User: The target is a 2Fe-2S ferredoxin-type domain-containing protein from Actinomycetota.

Target sequence: MSSMVRVTFDPPGLSVDVAPGTTILEAAWAAGVNILATCAGRGTCGNCAVRLLEGEPGRIRPTPKAVLLPKGMYLACLVEVETPITVRARHLVRLPGSSPQ

Starting nanobody, numbered sequentially along the chain: QVQLQESGGGLVQAGGSLTLSCAVSGLTLITAIMGWFRQAPGKEREFVAAIRWFSGRPYYTDSVKGRFTISRDNAKNTVFLQMNSLKPEDTAVYYCAATSRGAFVGPDRLESYEYWGQGTQVTVSS

Computed backbone of the complex, before any changes:
Amino acid sequence: MSSMVRVTFDPPGLSVDVAPGTTILEAAWAAGVNILATCAGRGTCGNCAVRLLEGEPGRIRPTPKAVLLPKGMYLACLVEVETPITVRARHLVRLPGSSPQ
Amino acid sequence: QVQLQESGGGLVQAGGSLTLSCAVSGLTLITAIMGWFRQAPGKEREFVAAIRWFSGRPYYTDSVKGRFTISRDNAKNTVFLQMNSLKPEDTAVYYCAATSRGAFVGPDRLESYEYWGQGTQVTVSS
């Protein structure tokens, strides 16, 4: 059985342990971190972009129409985690009662 | 309430093909993993394939890789198992399974799945 993978979002400093193969975006939802994802995971909007602060990106799902990003940034909807990582979301949607970061 | 309805089972000659379907109702699918398991007489239920609903990422047991393809149709809330190059050892009752806790569980474990269909028989004659 594969061990769980820790994904940390900084800000806001929240972490979640997820099964390997979970996308960063799914991990954010599980952690209560609201990353904007208007293209429903197609990779075409860029709103789910994260900067990798620690660790390695896992498997990046090939998507022909994915937007291009600067070095060190990845689309959270397309990155499937395999090892622990820490990321910083470019755009967070604030929720009522959530801590601002 | 969650319901899983399998269809598409039957008798097929070795080397043939069959498509199983599983329609899902009553479950929020964006956090789900959908899986197929099978059980031959006298054997334990074993993992066949799974798909993460959001990403579409598939998982397969080694014995079916290259022969079976799992997919889903978002509009119909339905998961499919396309079975090609069928062998007599594929004979089993095939079960559709679902969990809403996809981020927190492994796709290949029985205990990951909260909901189960009634099963559909697949028989592959030699």
């Amino acid at each position: 059985m594969s061990s769980m993978v820790r994904v940390t979002f900084d800000p806001p400093g929240l972490s979640v342990d997820v099964a390997p193969g979970t996308t960063i975006l799914e991990a954010a939802w599980a952690a209560g971190v609201n990353i904007l994802a208007t293209c429903a995971g197609r990779g075409t909007c860029g709103n789910c972009a994260v900067r990798l602060l620690e660790g390695e990106p896992g498997r990046i799902r090939p998507t022909p129409k994915a937007v291009l990003l600067p070095k060190g940034m990845y689309l959270a909807c397309l990155v499937e985690v395999e090892t622990p990582i820490t990321v910083r979301a470019r755009h967070l949607v604030r929720l009522p009662g959530s801590s601002p970061q | 309430q969650v319901q899983l309805q399998e269809s598409g089972g039957g008798l097929v000659q070795a080397g043939g093909s069959l498509t199983l379907s599983c329609a899902v109702s009553g479950l929020t699918l964006i956090t789900a993993i959908m899986g197929w398991f099978r059980q031959a007489p006298g054997k334990e239920r074993e993992f066949v394939a799974a798909i993460r609903w959001f990403s579409g990422r598939p998982y397969y047991t080694d014995s079916v890789k290259g022969r079976f393809t799992i997919s889903r149709d978002n509009a119909k809330n339905t998961v499919f198992l396309q079975m090609n190059s069928l062998k007599p050892e594929d004979t089993a009752v095939y079960y559709c399974a679902a969990t809403s806790r996809g981020a927190f569980v492994g796709p290949d474990r029985l205990e990951s799945y909260e909901y189960w269909g009634q099963g559909t028989q697949v028989t592959v004659s030699s």

All structures and mutation effects here are computed predictions, not measurements.

True or false: mutating the binder's Phe54 to Leu and Phe104 to Ile would cost it some binding.

Advisor: True, predicted binding drops, so the starting design remains the template. Phe54 in CDR2 nestles against the target's Leu25, Glu26, Trp29, Ala40, Gly41 and Cys77, while Phe104 in CDR3 rests on target Val16 and Ala30. The mutant has no reliable placement. Leucine may fill the broad patch less well than a ring, but this pair cannot separate the two effects.

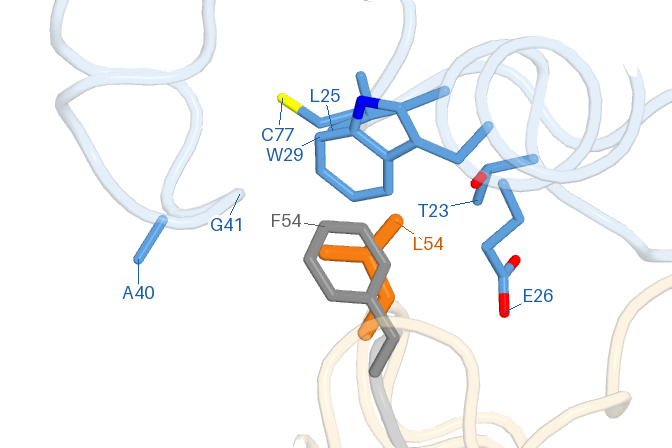
Phe54 to Leu near target Leu25, Glu26 and Trp29, with the old side chain gray, the new one orange and target residues blue. In every panel, a dashed line is a polar contact in that particular model; the discussion ignores those that don't recur across predictions.

User: Would Arg52 to Gly with Arg57 to Thr make a stronger or a weaker candidate?

Advisor: Much weaker, the prediction suggests. In CDR2, Arg52 only grazes the target's Ala19 to Thr22 loop, but Arg57 forms salt bridges with target Glu80 and Glu82. Threonine has neither the charge nor the reach for those, which may help explain why the mutant's position is uncertain.

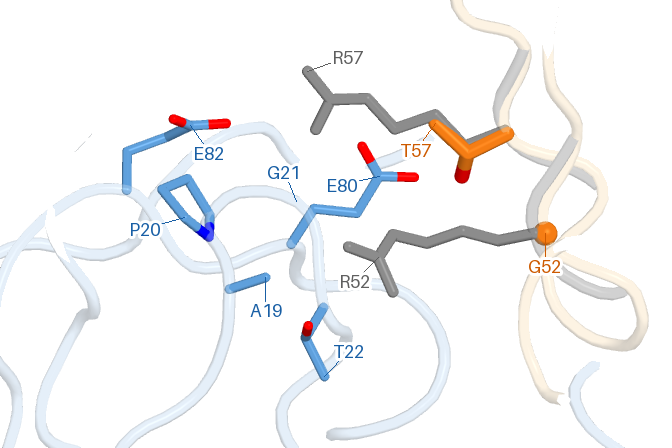
Arg52 to Gly and Arg57 to Thr, overlaid on the template's pose near target Thr22, Glu80 and Glu82.

User: Is Thr99 to Val with Phe104 to Ile worth pursuing?

Advisor: Yes, it is predicted to bind far better, and it becomes the template. Position 99 in CDR3 makes no consistent target contact before or after. Ile104 lightly brushes the target's Met4, Val16, Asp17 and Ala30, and the binder's Tyr59 gains a hydrogen bond to the backbone of target Pro20. The mutated residues' own contacts hardly explain so large a gain; perhaps losing the ring lets the binder seat better.

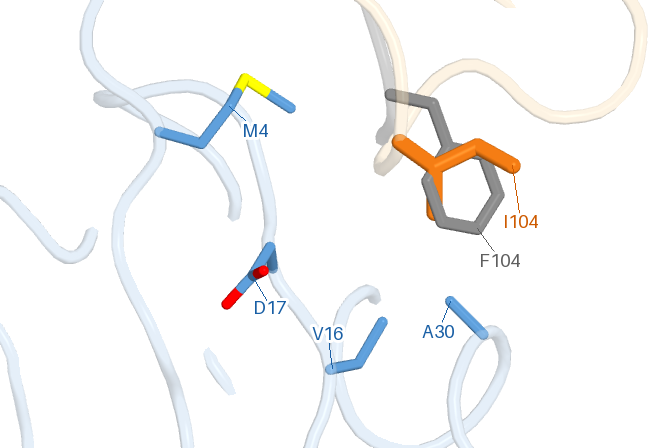
Phe104 to Ile beside target Met4, Val16, Asp17 and Ala30.

User: Does a mutant with Ile30 to Val and Arg57 to Phe hold on more tightly?

Advisor: Seemingly not; its modelled grip loosens greatly. Ile30 in CDR1 leans on target Trp29, and Arg57 pairs with the two target glutamates. Valine shortens the first side chain and phenylalanine removes the second's charge. Either could be why no dependable complex emerges.

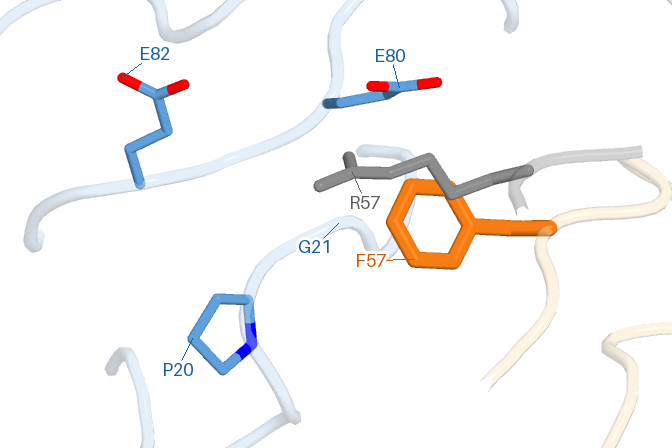
Arg57 to Phe near target Gly21, Glu80 and Glu82.

User: Comment on whether Arg52 to Tyr favours or disfavours binding.

Advisor: It strongly disfavours predicted binding. In this template, Arg52 lies against target Thr22 and hydrogen bonds to it. With tyrosine the binder's placement is unclear, perhaps because a rigid ring cannot put its polar group where flexible arginine does.

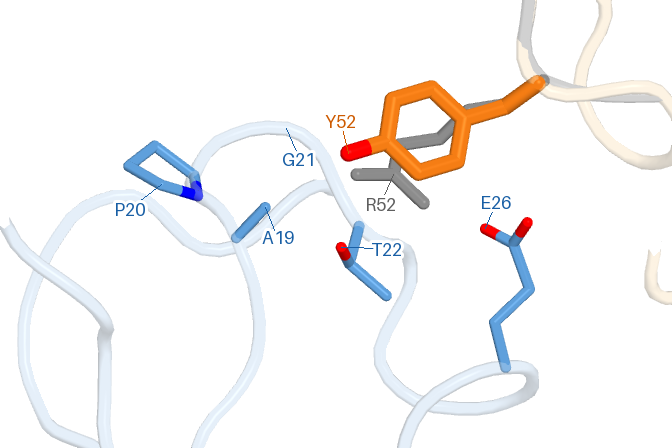
Arg52 to Tyr, overlaid on the template's pose near target Thr22 and Glu26.

User: Could Arg52 to Leu weaken the interaction?

Advisor: Yes, it is expected to weaken it greatly, leaving no clear binding mode. Leucine offers hydrophobic bulk, but its side chain cannot hydrogen bond to target Thr22, which suggests that packing alone is not enough here.

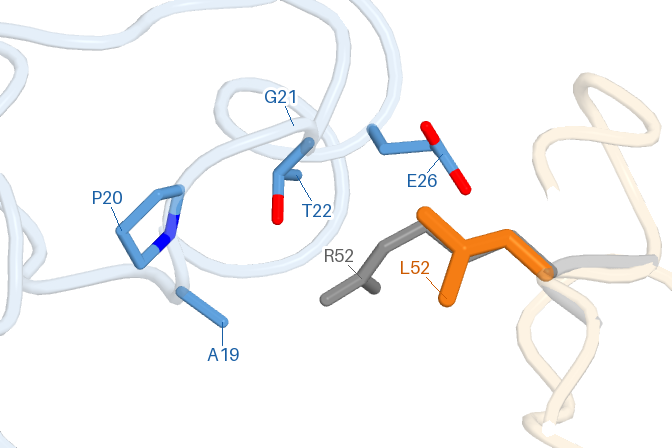
Arg52 to Leu, overlaid on the template's pose near target Gly21 and Thr22.

User: True or false: returning Ile104 to Phe would cost some binding.

Advisor: True, much of the predicted binding is lost. Isoleucine's light contacts around target Val16 and Ala30 give way to an uncertain complex. Because Val99 is still present, this shows that Ile104 matters in this template, possibly because the larger ring crowds the site. Whether Val99 also helps remains open.

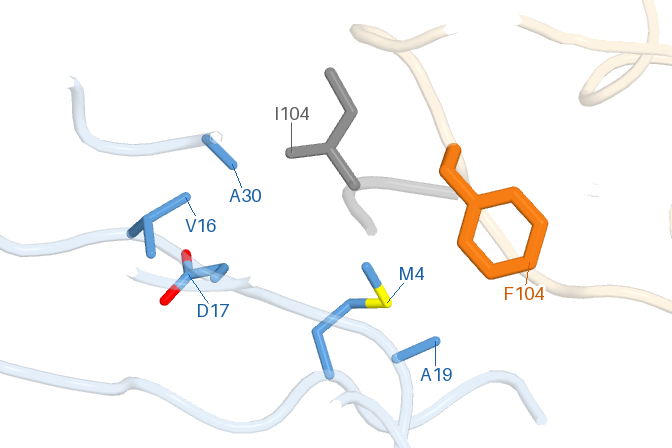
Ile104 to Phe, overlaid on the template's pose near target Met4, Val16 and Ala30.

User: Would Ser55 to Lys with Arg57 to Ile be a stronger or a weaker candidate?

Advisor: Far weaker, by prediction, with no trustworthy placement. Ser55 in CDR2 sits against target Arg61, so lysine would bring like charges together. Isoleucine meanwhile gives up the salt bridges to target Glu80 and Glu82. Both could contribute.

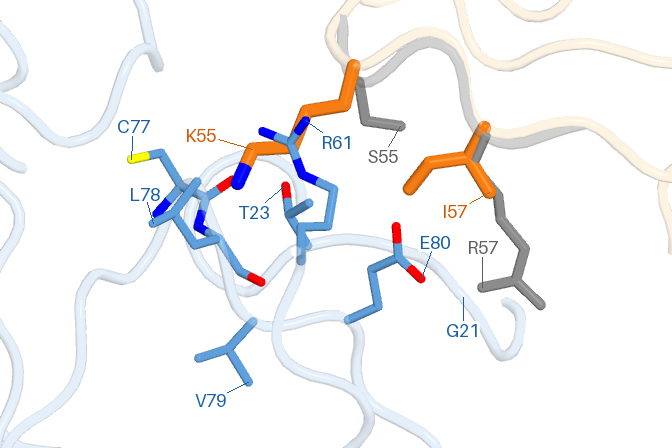
Ser55 to Lys and Arg57 to Ile, overlaid on the template's pose near target Arg61 and Glu80.

User: Is Arg52 to Ser worth pursuing?

Advisor: No, it is predicted to bind far worse, and its contacts are unresolved. Serine can form hydrogen bonds but is probably too short to replace arginine against target Thr22.

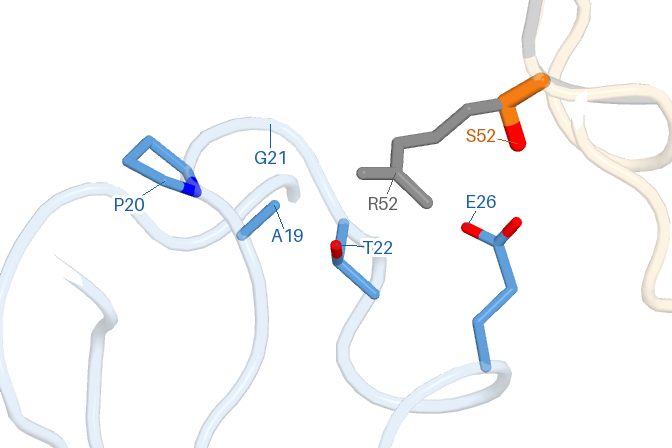
Arg52 to Ser, overlaid on the template's pose near target Thr22 and Glu26.

User: Does combining Arg52 to Tyr with Pro107 to Ile tighten the hold?

Advisor: Seemingly not; the computed hold is much looser. The template's Arg52 bonds to target Thr22 and its Pro107, in CDR3, rests on target Met1, whereas the mutant has no settled position. Tyr52 alone already does badly, so this says little about Ile107 except that it offers no rescue.

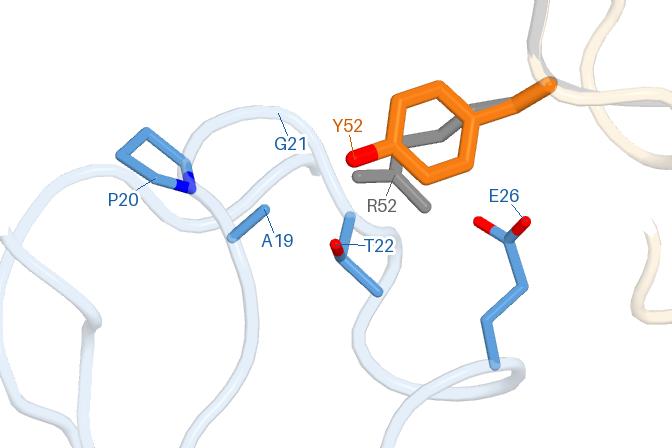
Arg52 to Tyr in the double mutant, overlaid on the template's pose near target Pro20 and Thr22.

User: Does Ile104 to Asp with Pro107 to Arg favour or disfavour binding?

Advisor: It heavily disfavours modelled binding. Both mutations put charges where nonpolar side chains meet the target, near its Met1, Met4 and Val16, and Asp104 might also repel target Asp17. The mutant's structure is too uncertain to confirm either idea.

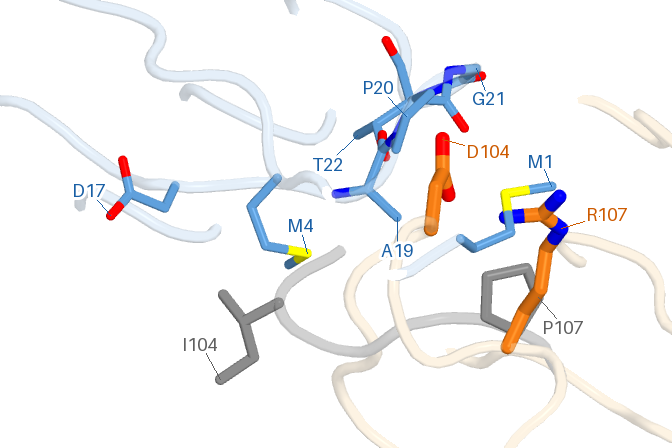
Ile104 to Asp and Pro107 to Arg, overlaid on the template's pose near target Met1, Met4 and Asp17.

User: Could Arg57 to Lys with Asp108 to Val weaken the interaction?

Advisor: Yes, the predicted interaction weakens. Lys57 lies against target Gly21 and Glu80 and keeps the Glu80 salt bridge, but loses the one to Glu82 and comes close to the target's positive Arg59. In CDR3, Val108 drops aspartate's contact with target Met1. Arginine's broad charged group probably spans the glutamates better, though neither mutation is tested alone.

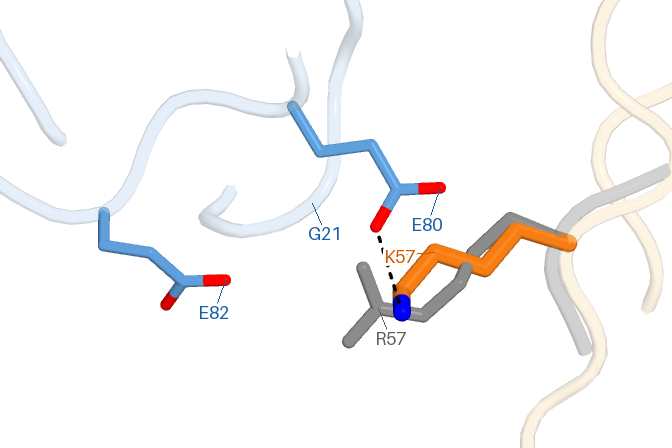
Arg57 to Lys beside target Gly21, Glu80 and Glu82.

User: True or false: Val99 to Ile with Ala103 to Val would cost some binding.

Advisor: True, and the expected loss is large. Ala103 in CDR3 makes a backbone-to-backbone hydrogen bond with target Ala19, while Val99 has no lasting target contact. The mutant cannot be placed reliably. Added bulk at either position might shift the loop and disturb that close approach.

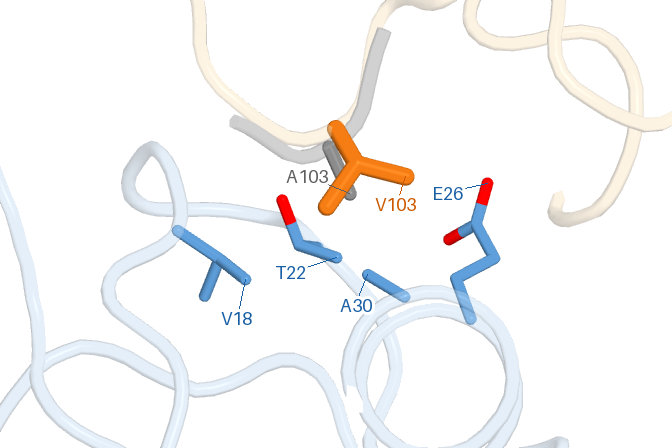
Ala103 to Val near target Val18, Thr22, Glu26 and Ala30.

User: Would Tyr59 to Leu make a stronger or a weaker candidate?

Advisor: Much weaker, as modelled. The binder's Tyr59, in CDR2, lies on target Met1 and hydrogen bonds to the backbone of target Pro20. Leucine lacks both ring and hydroxyl, a plausible reason why no convincing complex appears.

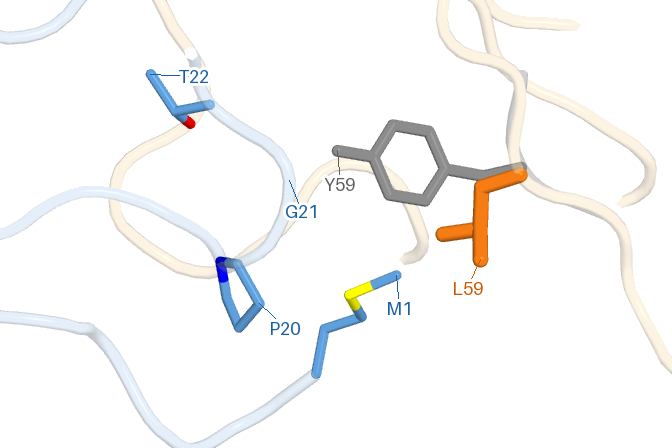
Tyr59 to Leu, overlaid on the template's pose near target Met1 and Pro20.

User: Is Arg52 to Met with Val105 to Ile worth pursuing?

Advisor: No, predicted binding is far worse, and the arrangement is doubtful. Methionine is long and flexible but cannot donate arginine's hydrogen bond to target Thr22. Val105 in CDR3 only skims target Met4 and Ala19, and the effect of enlarging it cannot be separated out.

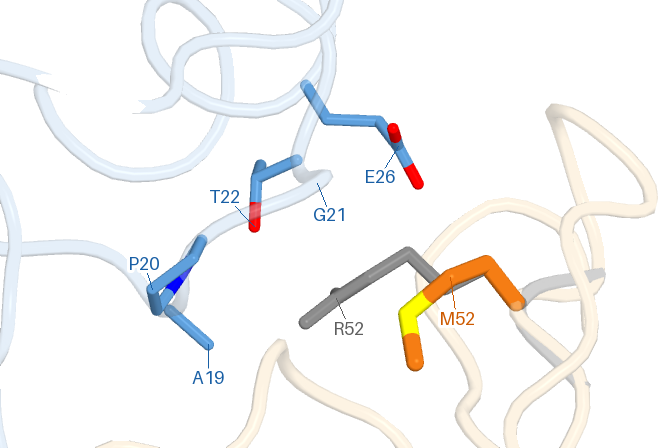
Arg52 to Met, overlaid on the template's pose near target Ala19 and Thr22.

User: Does the Tyr59 to Ser mutant hold on more tightly?

Advisor: Seemingly not; its predicted grip loosens. Ser59 keeps neither contact with target Met1 and Pro20. The binder's Arg52 also loses target Thr22, while its Arg57 settles against target Gly21, near the like charge of target Arg59. Tyrosine thus appears to help position its neighbours. The contacts do not explain why serine costs less than leucine.

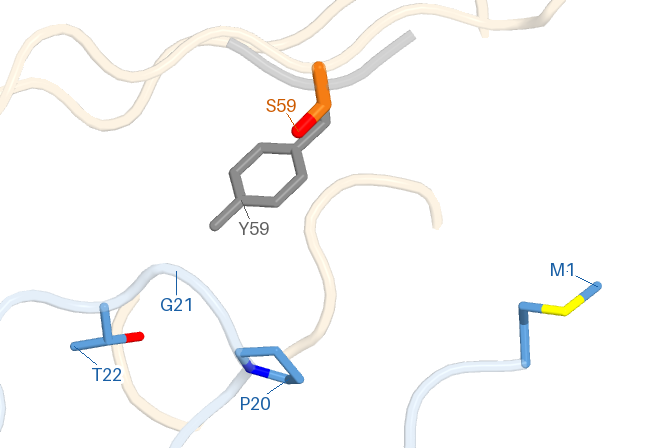
Tyr59 to Ser beside target Met1, Pro20, Gly21 and Thr22.

User: Comment on whether Gly106 to Met favours or disfavours binding.

Advisor: It favours predicted binding, and this mutant becomes the template. Gly106 in CDR3 has only a glancing contact with target Ala19, whereas methionine spreads across the target's Met1, Ser3, Met4, Ala19 and Pro20. Its flexible, nonpolar chain probably fills space that glycine leaves empty against this largely hydrophobic patch.

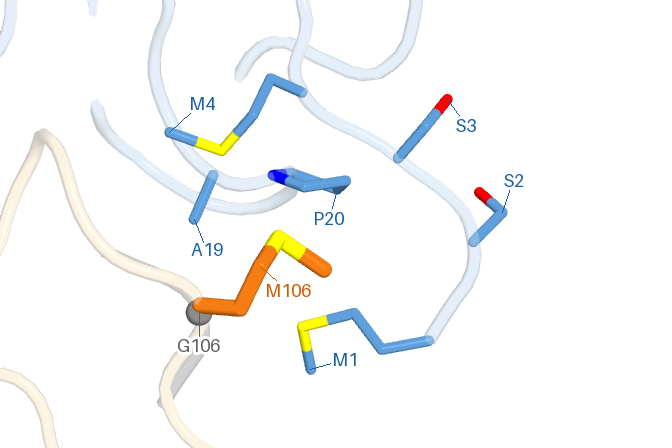
Gly106 to Met among target Met1, Ser3, Met4, Ala19 and Pro20.

User: Could Ser55 to Ala weaken the interaction?

Advisor: Unlikely; predicted binding stays similar, and the template keeps serine. Ser55 rests against target Arg61 and makes a backbone hydrogen bond with it. Alanine keeps the packing without that bond, suggesting that neither the bond nor the hydroxyl adds much.

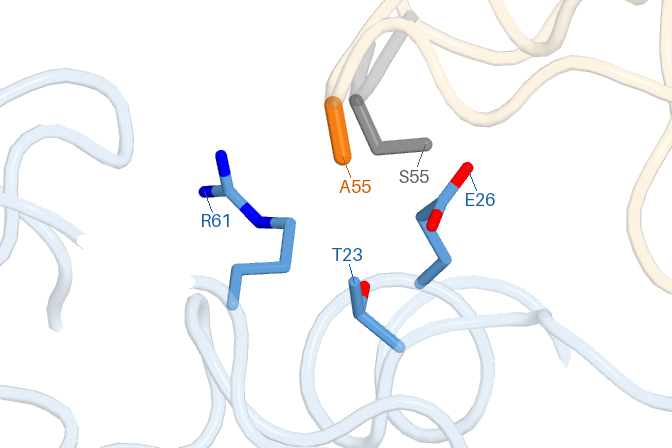
Ser55 to Ala near target Thr23, Glu26 and Arg61.

User: Which design is best overall, and what does this target want from a binder?

Advisor: The best carries Thr99 to Val, Phe104 to Ile and Gly106 to Met. It is predicted to bind far better than the start, with a confidently modelled interface.

Final sequence: QVQLQESGGGLVQAGGSLTLSCAVSGLTLITAIMGWFRQAPGKEREFVAAIRWFSGRPYYTDSVKGRFTISRDNAKNTVFLQMNSLKPEDTAVYYCAAVSRGAIVMPDRLESYEYWGQGTQVTVSS

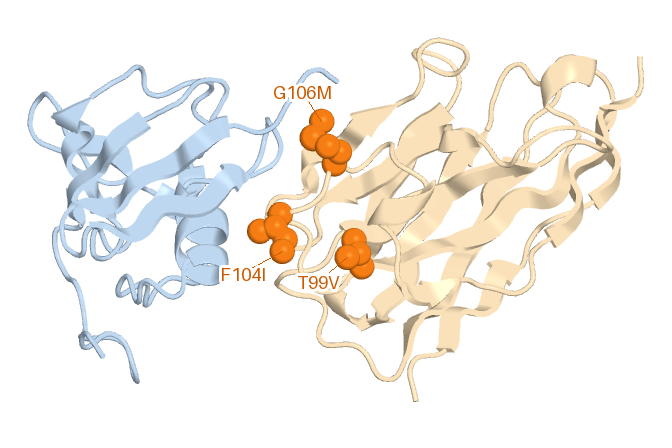
The final complex, with the target pale blue, the binder pale orange and the side chains that differ from the start as orange spheres.

In CDR2, the predictions favour Arg52 reaching target Thr22 and Tyr59 engaging target Met1 and Pro20; every replacement tried at either position does worse. They also appear to favour Arg57 bridging target Glu80 and Glu82, and aromatic Phe54 joining CDR1's Ile30 on target Trp29, though that evidence comes from paired mutations. Position 55 accepts a small serine or alanine beside target Arg61.

In CDR3, they favour isoleucine over phenylalanine at 104 and methionine at 106 against the target's N-terminal patch. Ala103 supplies a backbone bond to target Ala19, and Pro107 and Asp108 meet target Met1. More tentatively, the paired mutants argue against extra bulk at 99 and 103, charges at 104 and 107, a positive residue at 55 and loss of the charge at 57.